The target was the HTH-type transcriptional activator HxlR, from Bacteroidota.

Target sequence: MKKESSTNSANDTILQNYCNAHKILSKISGRWKVSILFALNENILSYSDFKTVLPSSITDRILAKQLKELQEAELIENNKDKTKSEYFLTETGKKVLSLLQFINELDFN

Starting minibinder sequence: SNLTPEEQRKAQQFLDEMDYYFDRLTEIVARKKGLTPDEAMEKYMDELAEGDEEQEDLVAQMVEAGASSDEIKAVLDQQAEAYFERVFLQ

Co-folded model of the target and the binder:
Amino acid sequence: MKKESSTNSANDTILQNYCNAHKILSKISGRWKVSILFALNENILSYSDFKTVLPSSITDRILAKQLKELQEAELIENNKDKTKSEYFLTETGKKVLSLLQFINELDFN
Amino acid sequence: SNLTPEEQRKAQQFLDEMDYYFDRLTEIVARKKGLTPDEAMEKYMDELAEGDEEQEDLVAQMVEAGASSDEIKAVLDQQAEAYFERVFLQ
Repeated sequence: MKKESSTNSANDTILQNYCNAHKILSKISGRWKVSILFALNENILSYSDFKTVLPSSITDRILAKQLKELQEAELIENNKDKTKSEYFLTETGKKVLSLLQFINELDFN
Repeated sequence: SNLTPEEQRKAQQFLDEMDYYFDRLTEIVARKKGLTPDEAMEKYMDELAEGDEEQEDLVAQMVEAGASSDEIKAVLDQQAEAYFERVFLQ
């Protein structure tokens, strides 16, 4: 069922009410971000670990960009040392992953 | 697709040249810091990603102007060295 594109105030209010949800969804939008978050479920991964668990079609540039954006969104952190990165979910990242897991369970049919 | 064949070719060239720059910058950082490329990624991903982002406009301009891949790569090699000096040597 298609809603009319509308100038009425009810549609404007609906868009305002979705503002936070839109911001959250935009932080996880993208081909790889959901996969990265699922890979970090109860895991700590290095950069090289991501290279083994993600499809080989991802380039180093794209992976670095995805990880940087997830860090800027405060969904993941990196506990760096001189030899190996350690990526893990923040508390907010765990909440987002839980939401994604729930959404994934709704995909019956 | 809504892109013409020429627009598609330029878009792909942009992506290829940006991938080249990222890999080249990573190798320069690795070599000058005494690291493998993977170790450089592990330690300096934020700086590498920022350097990549800084070059997007320049590469887009060169691709749009019809520069060859060899010409673009020569410029990017110099840009990667300059970025290293500015950011890593401070």

Nothing was measured in a lab: all structures were predicted, and each effect was judged by a computed interface score.

Round 1 tested E42K in the binder's second helix, which was predicted to destabilize the complex severely. E42 had rested against target Y47 and K84, hydrogen bonding to the S85 side chain and the backbone of Y47, S48 and S85. With lysine, the binder could not be placed reliably. A positive charge so near target K84 may have been repelled.

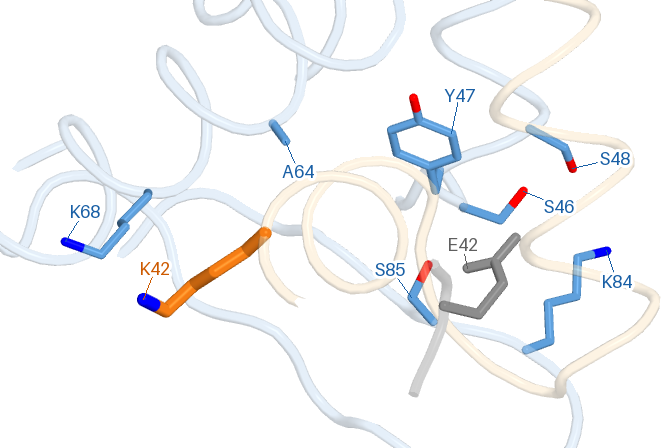
E42K laid onto the earlier pose near target Y47, S48, K84 and S85, with the old side chain gray, the new one orange and target residues blue. The close-ups each come from a single predicted structure, whose polar contacts are dashed; the text follows the consensus of the predictions, so the two can differ.

In round 2, D19L in the binder's first helix was far inferior by the score. D19 had only grazed target T59 and R61, yet the leucine variant had no dependable binding mode. Such light contacts did not explain so large a loss, though a bulkier, hydrophobic group may have suited this polar spot poorly.

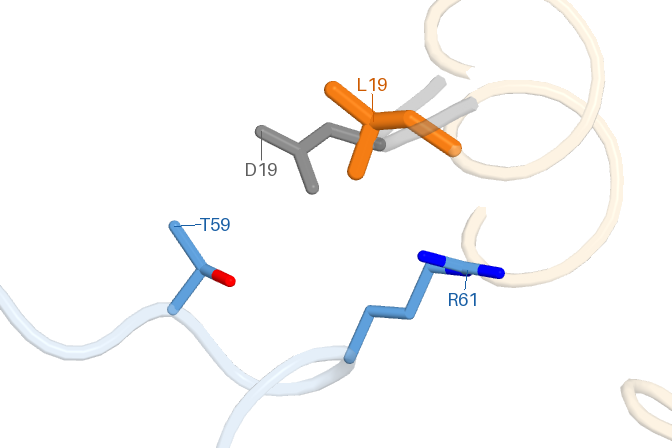
D19L beside target T59 and R61.

Round 3 tried D19T, which left the score about level. Threonine still brushed target R61. Binder E42 traded its hydrogen bonds to target S85 for a backbone-to-backbone one and a bond to target S46, while binder D46 lost its salt bridge to target K80. A small polar residue seemed sufficient at position 19, charged or not. The starting design remained the current lead.

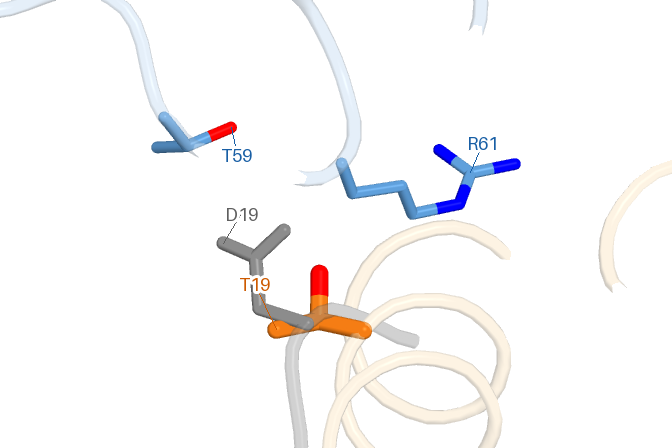
D19T with target T59 and R61.

F22L, the first-helix change of round 4, was predicted to destabilize the complex greatly. The phenylalanine ring had lain across target D60, R61 and A64, and without it no trustworthy arrangement emerged. Since leucine is also hydrophobic, the ring's breadth and flat shape probably mattered.

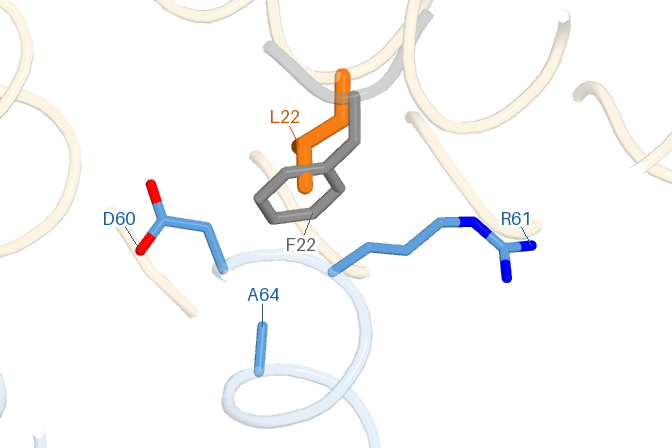
F22L facing target D60, R61 and A64.

Round 5 introduced A49V in the second helix and was predicted to stabilize the complex. Alanine had touched only target K68, whereas valine also reached A64. Binder D52 gained a salt bridge to target K65, binder E53 switched from target K68 to K65, and binder D19 formed a hydrogen bond to target T59. The extra methyl groups plausibly filled a small gap against the target helix. This variant became the current lead.

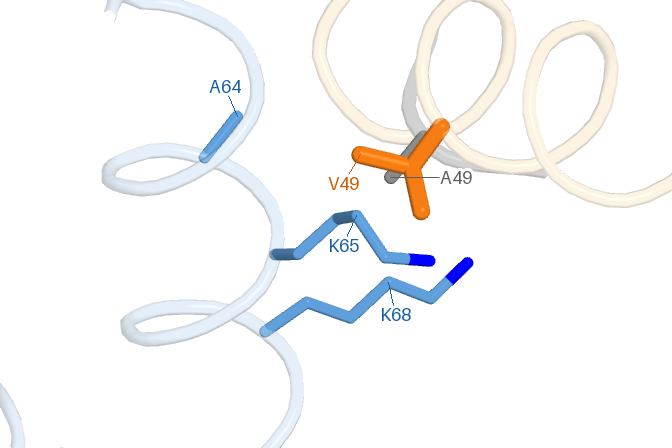
A49V alongside target A64, K65 and K68.

Round 6 applied E42K on top of A49V, and the result was far inferior to the current lead by the score. The glutamate had hydrogen bonded to both the backbone and side chain of target S85. Lysine again left the binder's placement uncertain, consistent with a positive charge being unwelcome near target K80 and K84.

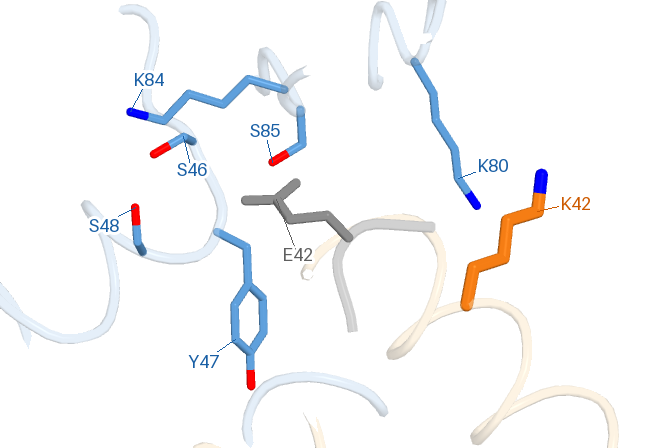
E42K overlaid on the earlier pose, among target Y47, K80, K84 and S85.

In round 7, F22I was predicted to destabilize the complex. Isoleucine kept contact with target R61 but let go of D60 and A64. Binder M41 now reached target A64, but binder D38 came near the like-charged target D60, and binder E42 lost its hydrogen bonds to target S85. As with leucine, a smaller aliphatic group apparently could not replace the ring.

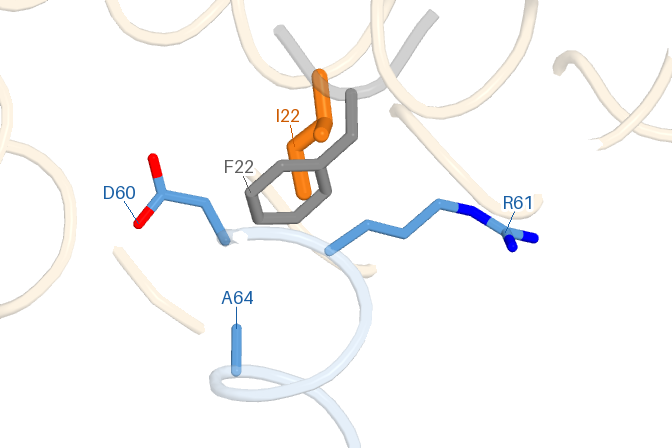
F22I near target D60, R61 and A64.

Round 8, M18Q in the first helix, made no appreciable difference to the score and was not kept. Glutamine lay against target R61 as methionine had, and binder E42 added a contact with target S85. A flexible side chain of similar length seemed to serve equally, even with a polar tip.

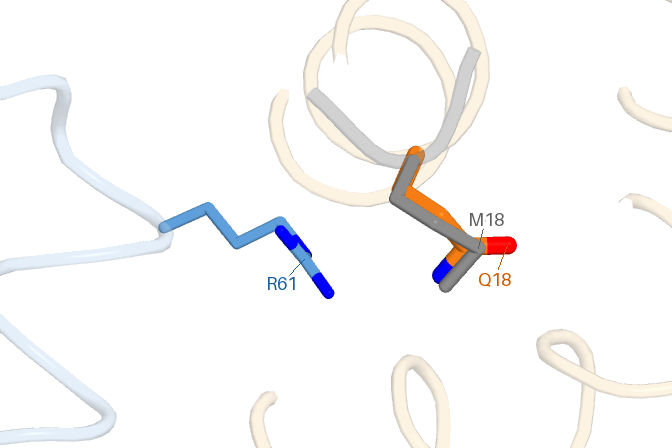
M18Q next to target R61.

M18V followed in round 9 and was inferior by the score. Valine still touched target R61, and binder E42 gained the same contact as in the glutamine variant, so the contacts did not account for the difference. Possibly a short, beta-branched residue covered the arginine less well or suited the helix less than methionine and glutamine did.

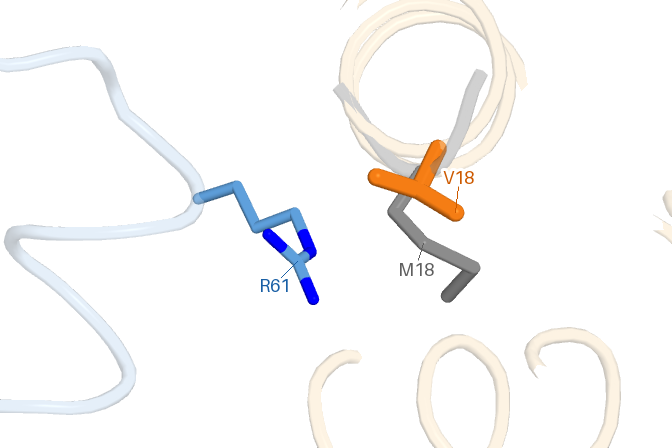
M18V shown with target R61.

Round 10 placed L15D in the first helix, giving a design that was superior by the score. Both leucine and aspartate made only glancing contact with target R61. The one gain, binder E42 against target S85, had also appeared in variants that did not improve. Longer-range attraction between the new carboxylate and the arginine was a possible explanation. The current lead now carried L15D and A49V.

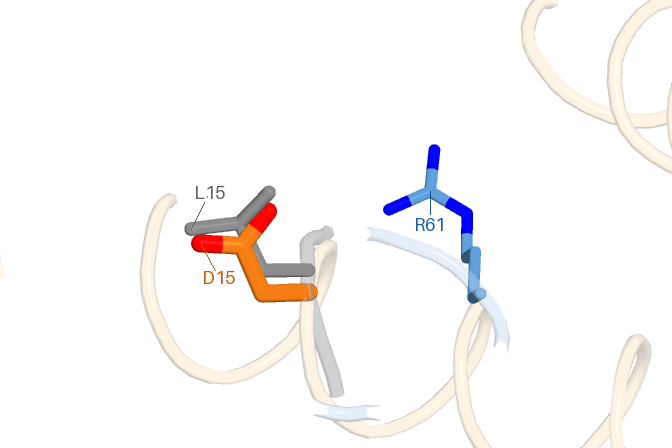
L15D and target R61.

In round 11, V49W was predicted to destabilize the complex. Valine had nestled among target A64, K65 and K68, while tryptophan left A64 and extended to R61. Binder D52 and E53 both lost their salt bridges to target K65, and binder D46 switched from target K80 to K68. The site seemed to have room for more than alanine, but not for an indole ring without disturbing nearby charge pairs.

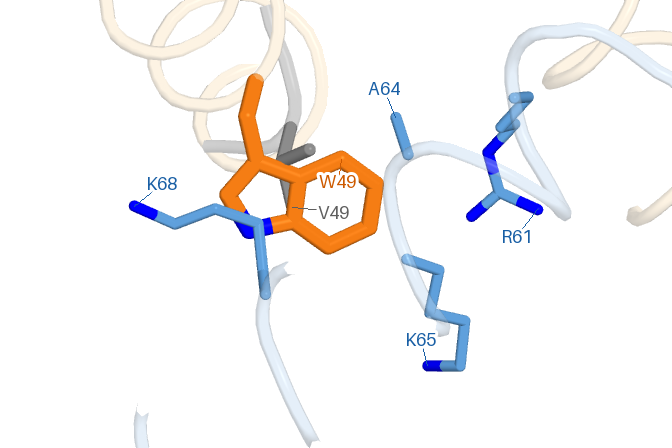
V49W amid target R61, A64, K65 and K68.

Round 12 tested E42D, which scored on a par with the current lead and was not retained. The shorter acid lost contact with target Y47 but stayed against K84 and S85, now hydrogen bonding to S85 through its own backbone. Glutamate's full reach therefore appeared dispensable.

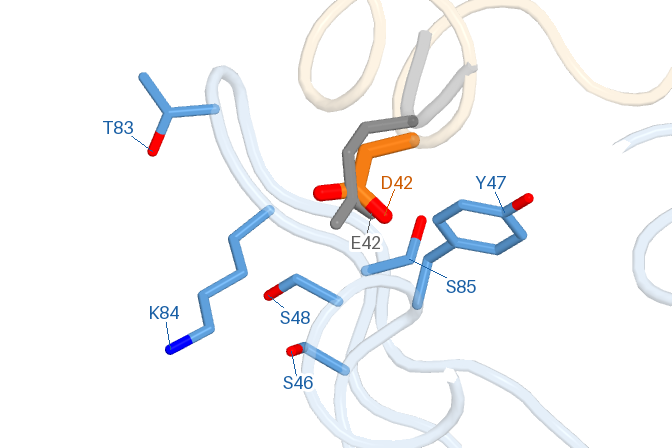
E42D near target Y47, K84 and S85.

M41I, made in the second helix in round 13, was predicted to stabilize the complex. Methionine had touched target Y47 alone, and isoleucine added D60. Binder D38 also settled against target Y47, and binder E42 hydrogen bonded to that tyrosine's backbone. In exchange, contacts with target K80, K84 and the S85 backbone were lost, and binder D38 approached the like-charged target D60. A closer fit around the tyrosine may have outweighed these costs. M41I joined L15D and A49V in the current lead.

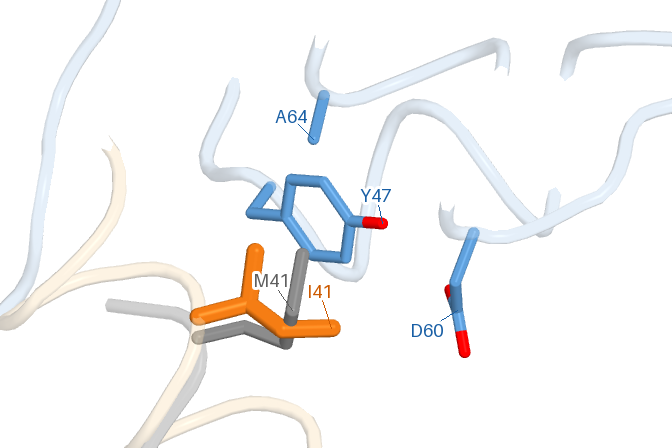
M41I beside target Y47, D60 and A64.

Round 14 made I28L in the first helix, with essentially no effect on the score. Neither side chain touched the target consistently, so a conservative swap here probably had little to alter. The current lead kept I28.

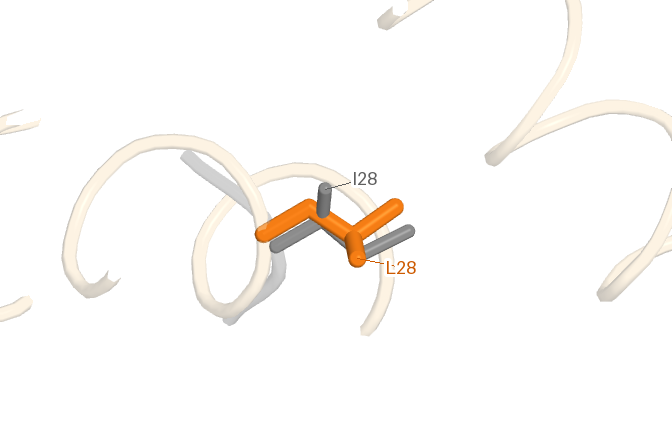
I28L, with no target residue near enough to be drawn.

In round 15, F22D was inferior by the score. Aspartate touched target R61 and hydrogen bonded to its backbone, but gave up the ring's contacts with D60 and A64. Target R61 now paired with binder D15 and D19 instead of D52 and E56, while target K65 passed from binder D52 to E53. The new polar contacts apparently did not compensate for the lost aromatic surface.

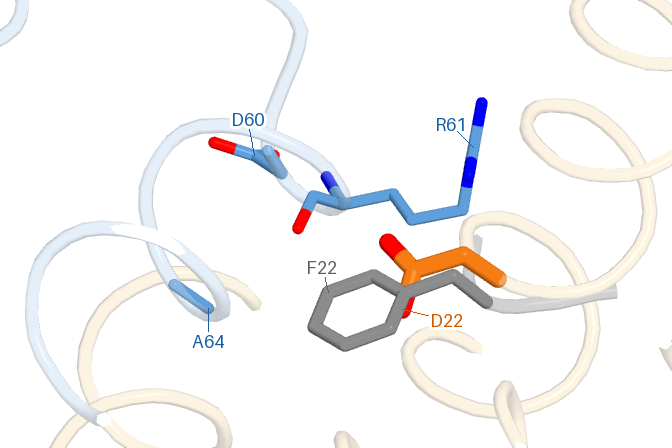
F22D opposite target D60, R61 and A64.

Round 16 tried E42L, which was predicted to leave the complex about as stable as before. Leucine lost the hydrogen bond to the target Y47 backbone, but stayed against Y47 and S85 and reached Y87 too. The salt bridge from binder D46 to target K68 became a simple contact. Added hydrophobic packing may have offset the polar losses, suggesting that lysine's charge, more than the missing acid, had harmed E42K. The current lead kept E42.

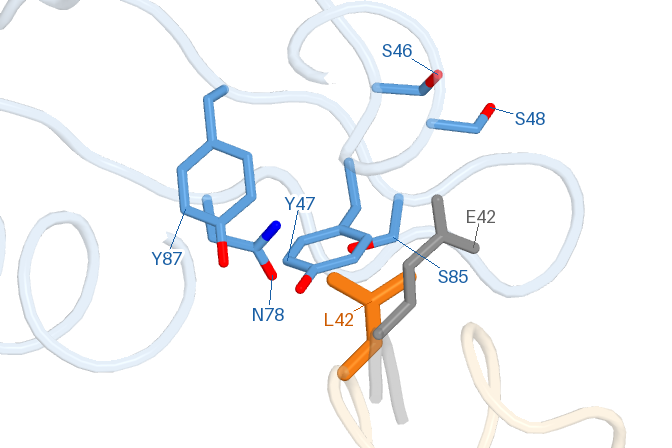
E42L among target Y47, S85 and Y87.

The best design overall combined L15D, M41I and A49V. It was far superior to the start by the score, and its interface was predicted with confidence.

Final sequence: SNLTPEEQRKAQQFDDEMDYYFDRLTEIVARKKGLTPDEAIEKYMDELVEGDEEQEDLVAQMVEAGASSDEIKAVLDQQAEAYFERVFLQ

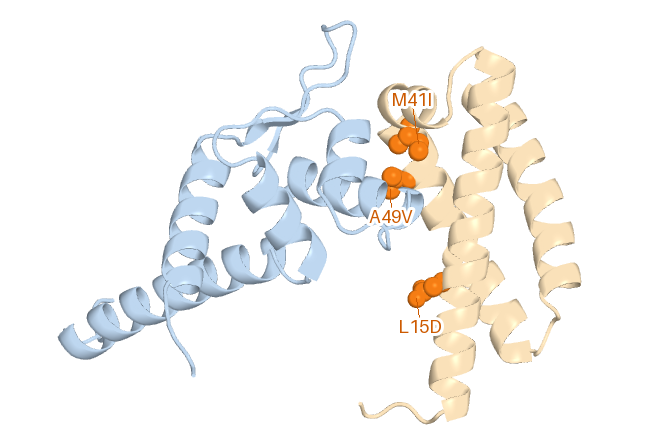
The whole final complex, with the target pale blue, the binder pale orange and the side chains that differ from the start as orange spheres.

The predictions favored a binder with well-fitted hydrophobic residues surrounded by acids. At the center were an aromatic F22 over target D60, R61 and A64, and compact branched residues at I41, against target Y47 and D60, and V49, against target A64, K65 and K68. Binder M45, never varied, spanned target Y47, A64 and L67. Around them, binder D38 paired with target K51, binder D46 with target K68, and binder D52 and E56 with target R61 and K65, although these acids were not tested directly.

Near target R61, the predictions preferred aspartate to leucine at binder position 15, a long flexible side chain at 18 and a small polar one at 19. Position 42 accepted either acid or leucine. The choices to avoid were lysine at 42, leucine at 19, valine at 18, a residue as bulky as tryptophan at 49, and a smaller aliphatic or acidic residue in place of the ring at 22.